This design review concerns the endoribonuclease YbeY from Cyanobacteriota.

Target, YbeY: MMIASDPVIDLNVQDAFAVNSNQAQTYISSQTWKKWFQIWGITLLSYLPVASTYELTLRLTGDQEIHSLNAQYRQKNQPTDVLAFATLEWDFPKITDEPDSSEPLYIGDIIISVETAQKQAQQQGHSLQRELPWLASHGFLHLLGWDHPDEQSLQKMLQQQETLLKIVGL
Starting binder: MIDREVLEEALEIAEEVREASGNPDVEVIFYIRDGRIVAYYTTGGPRPPDPASDDDKVLIATFHNGRLRLKVLR

The predicted pose of the binder on its target:
Amino acid sequence: MMIASDPVIDLNVQDAFAVNSNQAQTYISSQTWKKWFQIWGITLLSYLPVASTYELTLRLTGDQEIHSLNAQYRQKNQPTDVLAFATLEWDFPKITDEPDSSEPLYIGDIIISVETAQKQAQQQGHSLQRELPWLASHGFLHLLGWDHPDEQSLQKMLQQQETLLKIVGL
Amino acid sequence: MIDREVLEEALEIAEEVREASGNPDVEVIFYIRDGRIVAYYTTGGPRPPDPASDDDKVLIATFHNGRLRLKVLR
Repeated sequence: MMIASDPVIDLNVQDAFAVNSNQAQTYISSQTWKKWFQIWGITLLSYLPVASTYELTLRLTGDQEIHSLNAQYRQKNQPTDVLAFATLEWDFPKITDEPDSSEPLYIGDIIISVETAQKQAQQQGHSLQRELPWLASHGFLHLLGWDHPDEQSLQKMLQQQETLLKIVGL
Repeated sequence: MIDREVLEEALEIAEEVREASGNPDVEVIFYIRDGRIVAYYTTGGPRPPDPASDDDKVLIATFHNGRLRLKVLR
């Protein structure tokens, strides 16, 4: 009998949206983010190469930083709600002395503008506490290789995001 | 998804840029459209005249201590 333990989803949460205010109750705690991403990672494990640990970063920032990133990499002079930098190095052939699936696998970075998320939540009539995981799940799917070049793929991606939110009680 | 042949072409270009610049930590950004590299540039260098189109895949090759890392911006 071969029993594998669930892999670890090691999320590094960077809250760079520094609001010197008493609004911590409005934002999701690092521990909640880590719990959610562990659940999401296990749910979508089939989209990842086999590893014991998967690492990623969730960075919460503002419009200025995400605008600068969008300008740097796409030459677009506008903020966006989420950017995802998906790592490809596990798909790239290289000469190594030995493959080692016990090493942590870095899958990428998710960058969210909290300011854009606030505007979108208001426009859609729901809380920031719902909008942020919606954007984070969107970014996570991009790290796993999901994309939406047409309407059918977009609907599949949106449906998966709904599933991910439901699994964590949202 | 980026075709393996396109990834290998991007790696070759990135290595040539690294050698030409003499910068061991160069970052090369590629715009990929319809399965082809349509532009590339380095951070701090001249940029291509046109921004990425919405359908472009943006591939980023970063050298850190001589080790190559590849990322796609989505």

Nothing here was tested at the bench: the structures, and every statement about how a change affected binding, come from a model's predictions.

## Step 1: positions 29 and 68

The changes were valine in place of Ile29 and glutamine in place of Leu68. Ile29, on the binder's first strand, packed against the target's Tyr73. Leu68, on the fourth strand, made only slight contact with the target's Glu89.

The pair is best thought of as a predicted downgrade to binding, so the starting design was kept. Val29 still lay against Tyr73, and Gln68 rested on the target's Ile95. Elsewhere, the binder's Arg74 lost its salt bridge to the target's Asp147. Valine offers less greasy surface than isoleucine, which may have contributed, but the two changes cannot be separated.

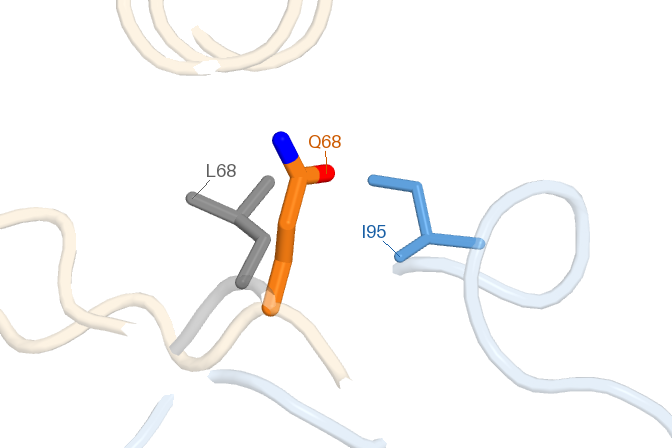
Glutamine (orange) in place of the binder's Leu68 (gray), with the target's Ile95 in blue. These views use one predicted model apiece and draw its polar contacts as dashes; some don't hold up in repeat predictions, and the text doesn't count them.

## Step 2: positions 67 and 70

Leucine in place of Arg67 came together with tyrosine in place of Leu70, both on the fourth strand. Arg67 sat near the target's Lys94, which carries the same charge. Leu70 paired backbone to backbone with the target's Leu88, and its side chain packed on Leu88 and Phe92.

Carrying these changes, the binder was predicted to form a much weaker interaction with the target than the best design so far, which stayed in place. The model no longer placed the binder with confidence, so there are no new contacts to read. Tyrosine's polar hydroxyl may suit the greasy patch around Leu88 poorly.

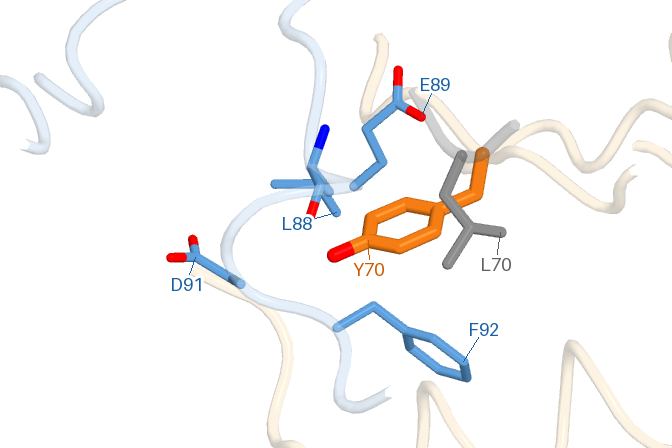
Tyrosine in place of Leu70, laid onto the earlier design's pose near the target's Leu88, Glu89, Asp91 and Phe92.

## Step 3: positions 27 and 68

Here histidine took the place of Glu27 and glutamate the place of Leu68. Glu27, on the first strand, hydrogen-bonded to the target's Tyr73 and packed against it. Leu68 was still the residue lying lightly near the target's Glu89.

After the two changes, the predicted affinity for the target was far lower, and the starting design remained the one to build on. Again the model gave no pose worth trusting. A likely contributor is charge: Glu68 would put a second acid near the target's Glu89. The loss of Glu27 may matter as well.

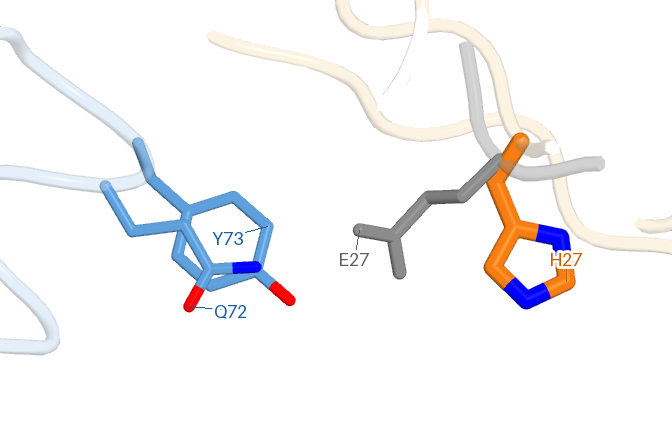
Histidine in place of Glu27, laid onto the earlier design's pose near the target's Gln72 and Tyr73.

## Step 4: positions 52 and 70

The changes were methionine in place of Ala52 and glutamine in place of Leu70. Ala52, in the loop before the third strand, paired backbones with the target's Arg74, packed on it, and made a further backbone hydrogen bond to Lys76. Leu70 held its place on Leu88 and Phe92.

Model output for this pair showed severely impaired binding to the target, and the starting design was kept. No reliable placement came back. Glutamine is polar where leucine had covered greasy side chains, a plausible cause, though the bulkier Met52 could also be at fault.

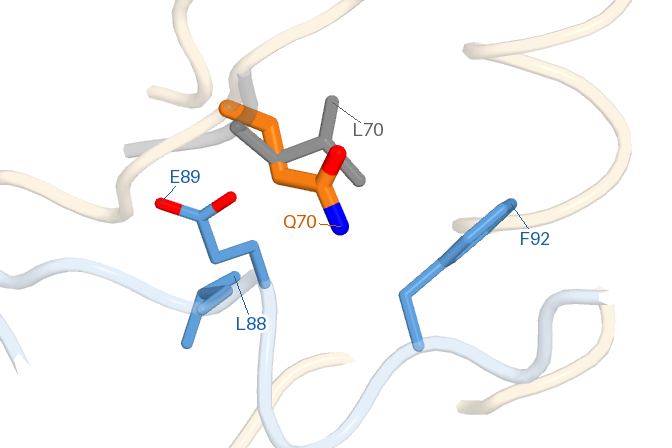
Glutamine in place of Leu70, laid onto the earlier design's pose near the target's Leu88, Glu89 and Phe92.

## Step 5: positions 50 and 74

Proline in place of Asp50 was combined with tyrosine in place of Arg74. Asp50, in the same loop, made a backbone hydrogen bond to the target's Gln75. The binder's Arg74, its last residue, paired backbones with the target's Ala84, packed on His142 and formed a salt bridge with Asp147.

The pair can be thought of as a predicted upgrade to binding, and it became the best design so far. Pro50 packed on Gln75. Tyr74 kept the pairing with Ala84, added a backbone hydrogen bond to the target's Arg74, and packed on Ala86, His142 and Asp147. Tyrosine's broad aromatic surface may have more than repaid the lost salt bridge.

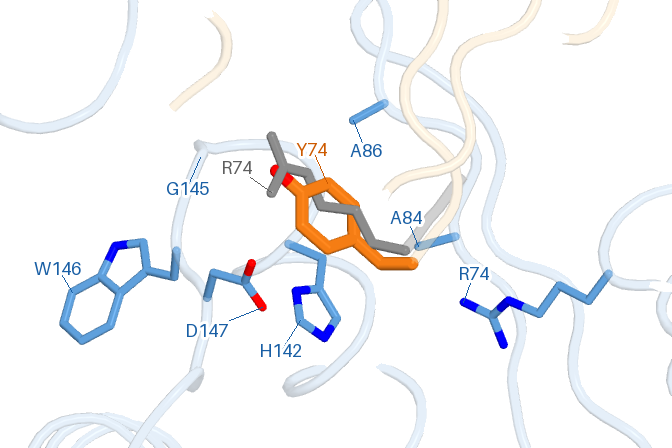
Tyrosine in place of the binder's Arg74, with the target's Arg74, Ala84, Ala86, His142, Gly145, Trp146 and Asp147.

## Step 6: positions 70 and 73

Serine replaced Leu70 and tyrosine replaced Leu73. In the new best design, Leu70 still paired with the target's Leu88 and packed on Leu88 and Trp90. Leu73 packed among the target's Tyr73, Arg74, Leu83 and Phe85.

With these changes, the binder was predicted to hold the target far more weakly than the best design so far, so the step 5 design stood. The model found no dependable pose. Serine is small and polar, and probably left the greasy surface at Leu88 and Trp90 uncovered. What Tyr73 did on its own is unknown.

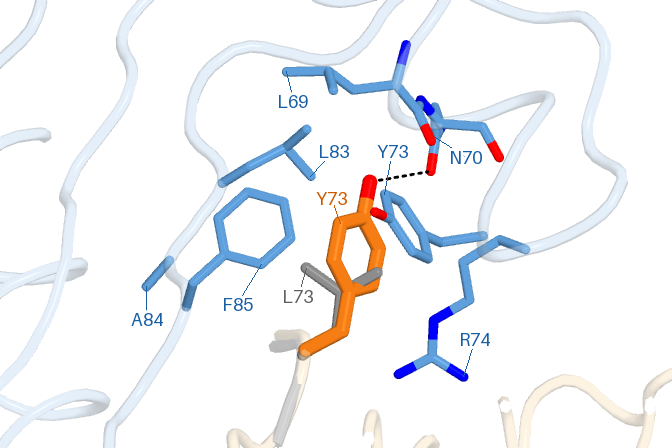
Tyrosine in place of the binder's Leu73, with the target's Leu69, Asn70, Tyr73, Arg74, Leu83, Ala84 and Phe85.

## Step 7: positions 71 and 74

The changes were threonine in place of Lys71 and asparagine in place of Tyr74. Lys71, on the fourth strand, formed a salt bridge with the target's Asp109. Tyr74 held the contacts it had gained in step 5.

After these changes, the predicted affinity for the target was lower, and the step 5 design was retained. Thr71 packed on the target's Phe85 and Ala86. Asn74 kept both backbone hydrogen bonds, but its side chain reached only His142. Asparagine is smaller than tyrosine and not aromatic, so it likely covered less of the surface there.

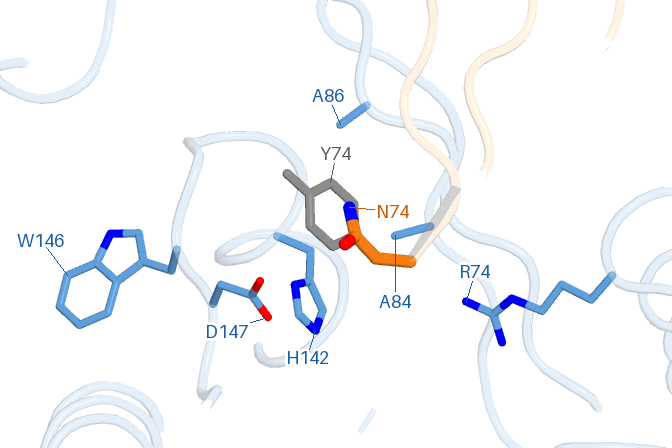
Asparagine in place of Tyr74, with the target's Arg74, Ala84, Ala86, His142, Trp146 and Asp147.

## Step 8: positions 29 and 59

Valine in place of Ile29 was tried again, now with asparagine in place of Leu59. Ile29 packed on the target's Tyr73; Leu59, on the third strand, only grazed Leu88.

Model output for this pair showed impaired binding to the target, and the best design so far was unchanged. Both positions kept roughly the contacts they had. Elsewhere, the binder's Leu11 came off Trp90 and Glu27 lost a hydrogen bond to Gln72. Both replacements gave up greasy surface, which may be the common thread, but neither was tested alone.

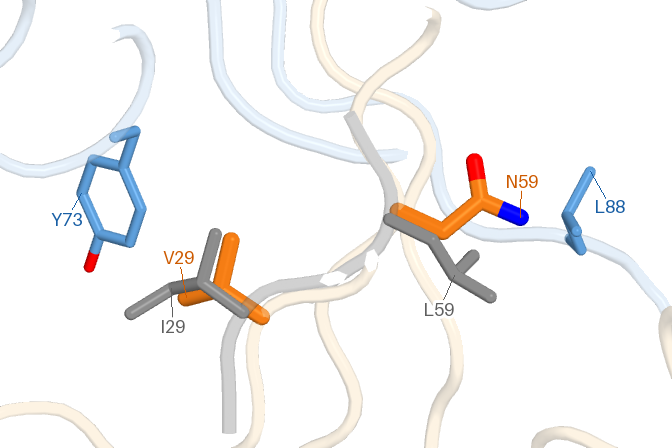
Valine in place of Ile29 and asparagine in place of Leu59, with the target's Tyr73 and Leu88.

## Step 9: positions 8 and 51

Methionine took the place of Glu8 and tryptophan the place of Pro51. Glu8, on the binder's helix, packed on the target's Trp90. Pro51, in the loop, had only marginal contact with the target's Arg74.

Think of this pair as close to neutral for predicted binding; it was not carried forward. Met8 still packed on Trp90, while Trp51 settled on nothing in the target. A large aromatic side chain adds little if it finds no surface to cover, which may be why the bigger residue brought no gain.

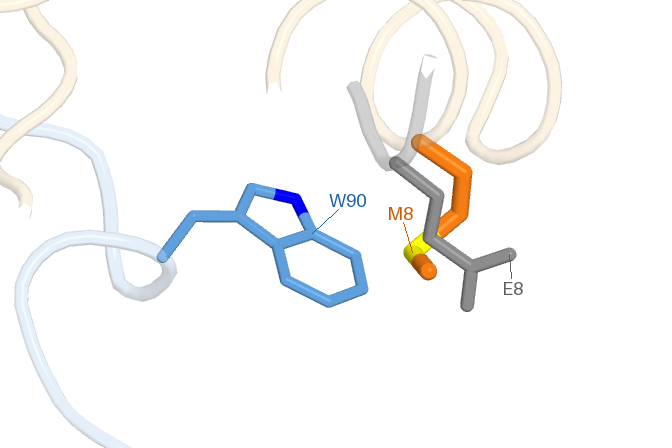
Methionine in place of Glu8, with the target's Trp90.

## Step 10: positions 31 and 70

The changes were glutamine in place of Tyr31 and phenylalanine in place of Leu70. Tyr31, on the first strand, hydrogen-bonded through its side chain to the backbone of the target's Tyr73, and also bonded to Gln75. Leu70 paired with Leu88 and packed on Leu88 and Trp90.

Carrying both, the binder was predicted to interact with the target about as strongly as the best design so far, which was kept. Gln31 lost the hydrogen bonds and only brushed Gln75. Phe70 kept every contact leucine had made, plausibly because it is also greasy. One change could still be masking the other.

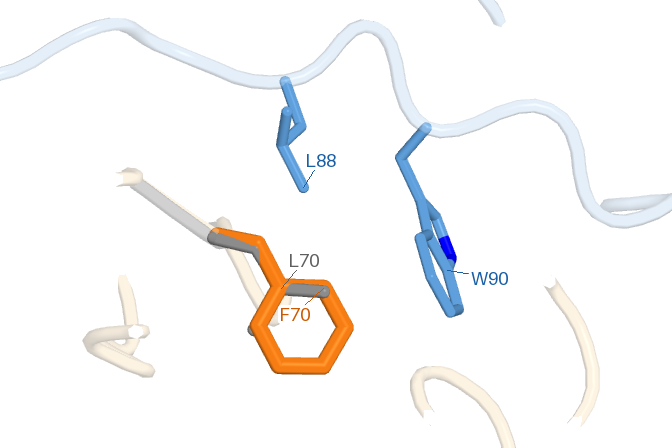
Phenylalanine in place of Leu70, with the target's Leu88 and Trp90.

## Step 11: positions 31 and 50

Threonine replaced Tyr31, and aspartate replaced Pro50, restoring the starting residue there. Tyr31 made the hydrogen bonds described in step 10, and Pro50 packed on the target's Gln75.

After the two changes, the predicted affinity for the target was about the same, and the step 5 design stayed. Thr31 kept a hydrogen bond to Gln75, while Asp50 scarcely met that residue. The binder's Val58 newly packed on the target's Tyr73, which may have offset some of the loss. The result hints that Pro50 was not essential to the gain in step 5, without proving it.

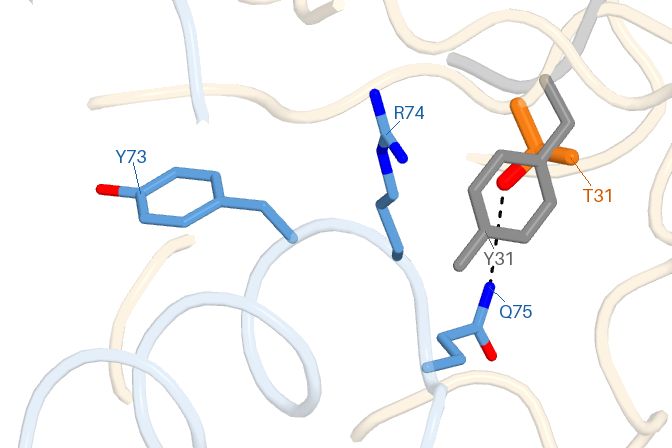
Threonine in place of Tyr31, with the target's Tyr73, Arg74 and Gln75.

## Step 12: positions 27 and 70

The changes were aspartate in place of Glu27 and isoleucine in place of Leu70. Glu27 hydrogen-bonded to the target's Gln72 and Tyr73 and packed on Tyr73. Leu70 held its usual place on Leu88 and Trp90.

Model output for this pair showed impaired binding to the target, so the best design so far did not change. Asp27 kept no lasting contact. Ile70 kept its backbone pairing and its packing on Leu88 but lost Trp90. Aspartate carries the same charge as glutamate on a shorter side chain, so it may simply have fallen short of Tyr73.

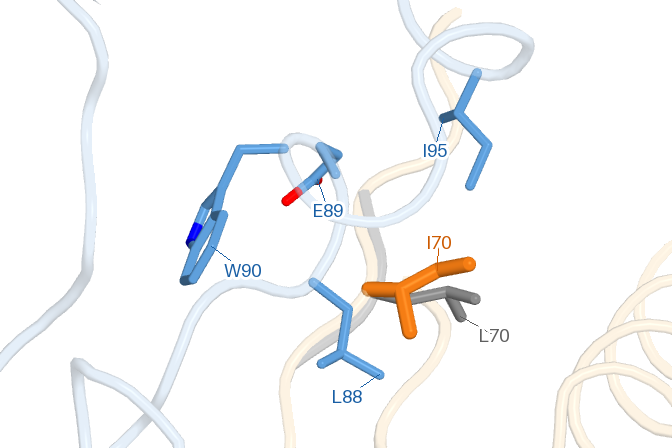
Isoleucine in place of Leu70, with the target's Leu88, Glu89, Trp90 and Ile95.

## Step 13: positions 41 and 71

Phenylalanine in place of Tyr41 came with arginine in place of Lys71. Tyr41, on the second strand, hydrogen-bonded through its side chain to the backbone of the target's Gln72. Lys71 formed its salt bridge with Asp109.

The pair reads as a predicted upgrade to binding, and it replaced the step 5 design as the best so far. Phe41 sat only lightly against Gln72, Tyr73 and Gln75. Arg71 gave up the salt bridge and packed on Phe85 and Ala86. Around them, Tyr31 moved onto the target's Arg74, and Pro49 and Pro51 onto Gln75. Two polar contacts were lost, so the contacts do not clearly explain the gain; arginine's long side chain covering Phe85 may be part of it.

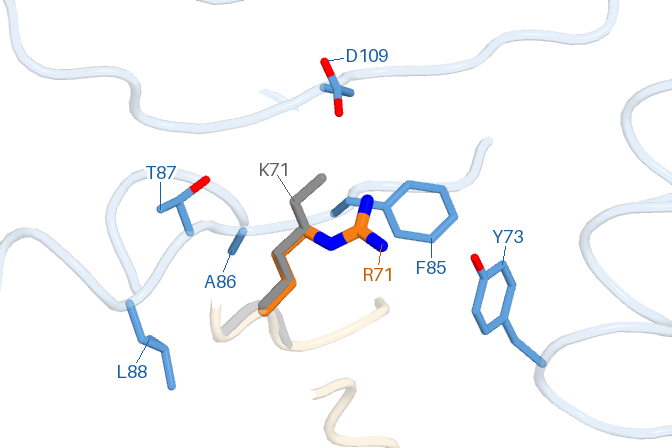
Arginine in place of Lys71, with the target's Tyr73, Phe85, Ala86, Thr87, Leu88 and Asp109.

## Step 14: positions 27 and 73

Serine replaced Glu27 and arginine replaced Leu73. Glu27 hydrogen-bonded to the target's Tyr73 and packed on it. Leu73 packed on Tyr73, Arg74, Leu83 and Phe85, and its backbone bonded to the target's Arg74.

With these changes, the interaction with the target was predicted to be far weaker than that of the best design so far, and the step 13 design was kept. The model could not settle on a pose. Arg73 would bring a positive charge next to the target's own Arg74, a likely source of repulsion, though losing Glu27 may have hurt too.

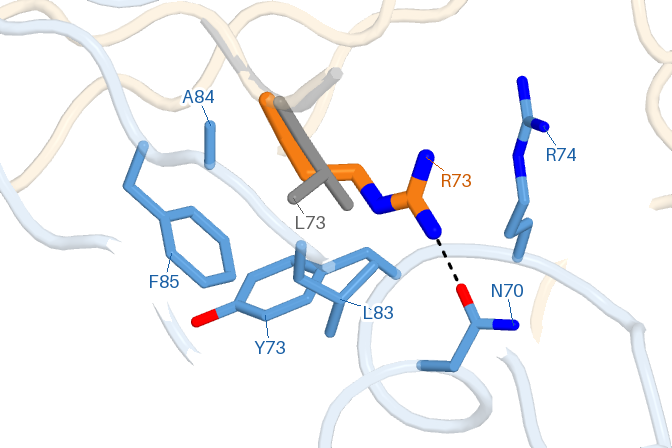
Arginine in place of the binder's Leu73, with the target's Asn70, Tyr73, Arg74, Leu83, Ala84 and Phe85.

## Step 15: positions 59 and 72

Isoleucine took the place of both Leu59 and Val72. Leu59 touched the target's Leu88 only slightly. Val72, on the fourth strand, paired backbones with Ala86 and packed on Leu88.

After these changes, the predicted affinity for the target was about the same, and the step 13 design was kept. Ile59 now packed on Leu88, and Ile72 kept its pairing while also packing on Ala86. Swapping one greasy side chain for another of similar size probably altered little.

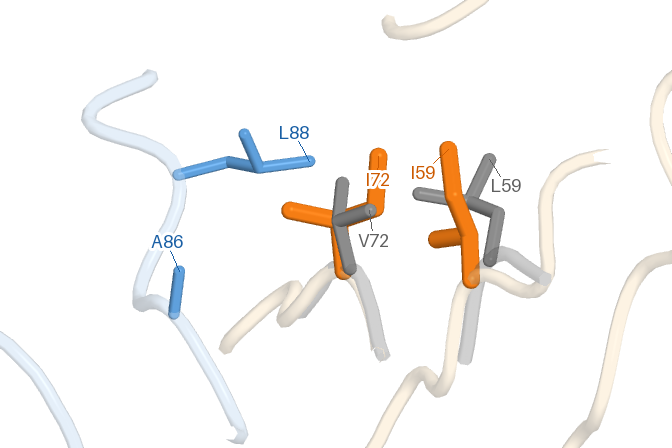
Isoleucine in place of Val72 and of Leu59, with the target's Ala86 and Leu88.

## Step 16: positions 4 and 52

The changes were isoleucine in place of Arg4 and leucine in place of Ala52. Arg4, on the helix, lay loosely near the target's Asp91. Ala52 paired backbones with the target's Arg74 and packed on it.

Model output for this pair showed impaired binding to the target, and the best design so far held. Ile4 packed on Phe92, and Leu52 still packed on Arg74 but without the backbone pairing. The bulkier leucine may have disturbed that pairing. The same bond had also disappeared in step 5, when predicted binding improved, so its loss is only a partial explanation.

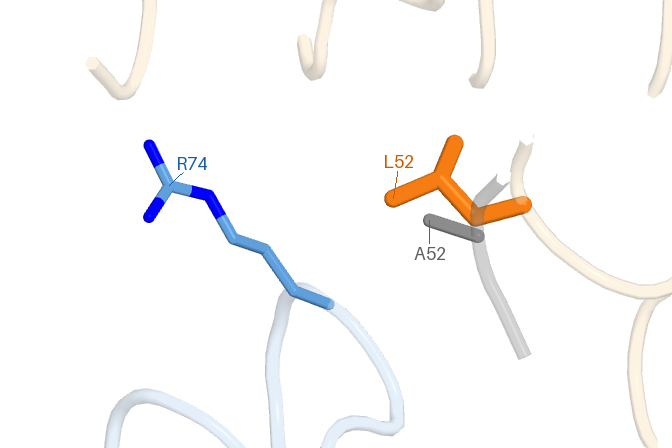
Leucine in place of Ala52, with the target's Arg74.

## Step 17: positions 70 and 73

Lysine replaced Leu70 and phenylalanine replaced Leu73. Leu70 paired with the target's Leu88 and packed on it; Leu73 kept the contacts listed in step 14.

The pair is best regarded as a predicted downgrade to binding, and the step 13 design was retained. Lys70 kept Leu88 and added contact with Glu89, while Phe73 kept all of leucine's contacts. The contact pattern therefore says little about the loss. A charged side chain on greasy Leu88 is one plausible reason.

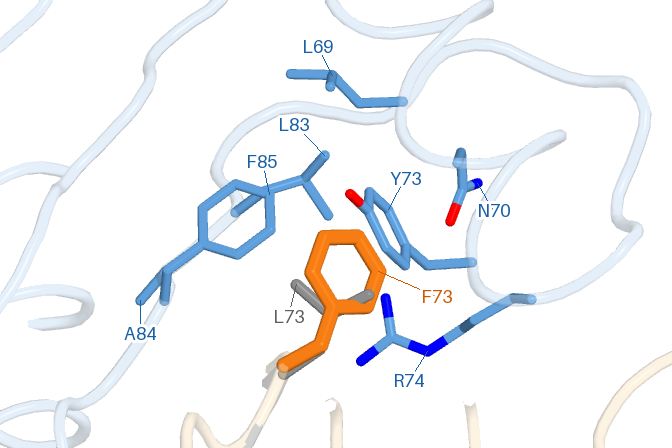
Phenylalanine in place of the binder's Leu73, with the target's Leu69, Asn70, Tyr73, Arg74, Leu83, Ala84 and Phe85.

## Step 18: positions 27 and 74

The changes were lysine in place of Glu27 and tryptophan in place of Tyr74. Glu27 bonded to and packed on the target's Tyr73. Tyr74 paired backbones with Ala84 and packed on Ala86, His142 and Asp147.

Carrying them, the binder was predicted to interact far more weakly with the target than the best design so far, and they were dropped. Lys27 kept the hydrogen bond to Tyr73 but not the packing. Trp74 kept the pairing and packed on Ala84, His142 and Asp147, no longer on Ala86. Most contacts survived, so they do not account for so large a drop; the reversed charge at position 27 may have played a part.

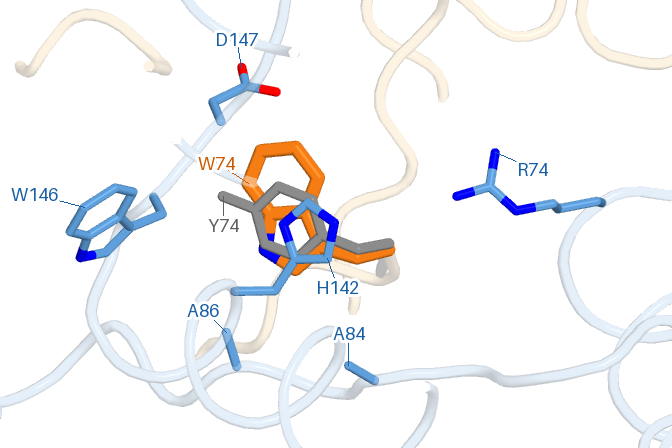
Tryptophan in place of Tyr74, with the target's Arg74, Ala84, Ala86, His142, Trp146 and Asp147.

## The best design

The step 13 design finished as the overall best, with predicted binding far better than the starting design's. It differs at four positions: Phe41, Pro50, Arg71 and Tyr74.

Final binder: MIDREVLEEALEIAEEVREASGNPDVEVIFYIRDGRIVAYFTTGGPRPPPPASDDDKVLIATFHNGRLRLRVLY

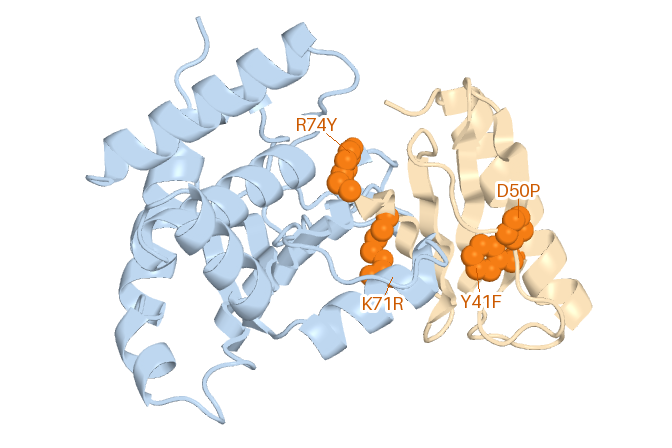
The whole final complex, with the target in pale blue, the binder in pale orange and the side chains that differ from the start as orange spheres.

## What this target wants from a binder

The predictions favor a binder whose fourth strand pairs with the target's edge strand, from Ala84 to Leu88, and covers the greasy side chains beside it. Position 70 needs a greasy residue facing Leu88. Leucine served best and phenylalanine came out level in a pair, while every pair with a polar or charged residue there lost ground. Isoleucine also appeared in a losing pair, but beside a change at position 27. At 72, valine or isoleucine seems acceptable.

Position 73 favors leucine, set among the target's Tyr73, Arg74, Leu83 and Phe85. A positive charge there is best avoided; phenylalanine fitted the same contacts, but only in a pair that lost. Position 74 favors tyrosine against Ala86 and His142, with asparagine and tryptophan both found in weaker pairs. At 71, arginine lying over Phe85 belonged to a winning pair, so a salt bridge to Asp109 does not look essential.

On the first strand, glutamate at 27 is worth keeping for the target's Tyr73: all four replacements sat in losing pairs, though never alone. Isoleucine at 29 also looks preferable to valine. Position 31 appears more tolerant. In the loop, a small residue at 52 seems the safer choice beside the target's Arg74, while position 50 looks flexible. Above all, avoid polar side chains over Leu88 and added acid near Glu89, and test the paired changes singly before leaning on any one of them.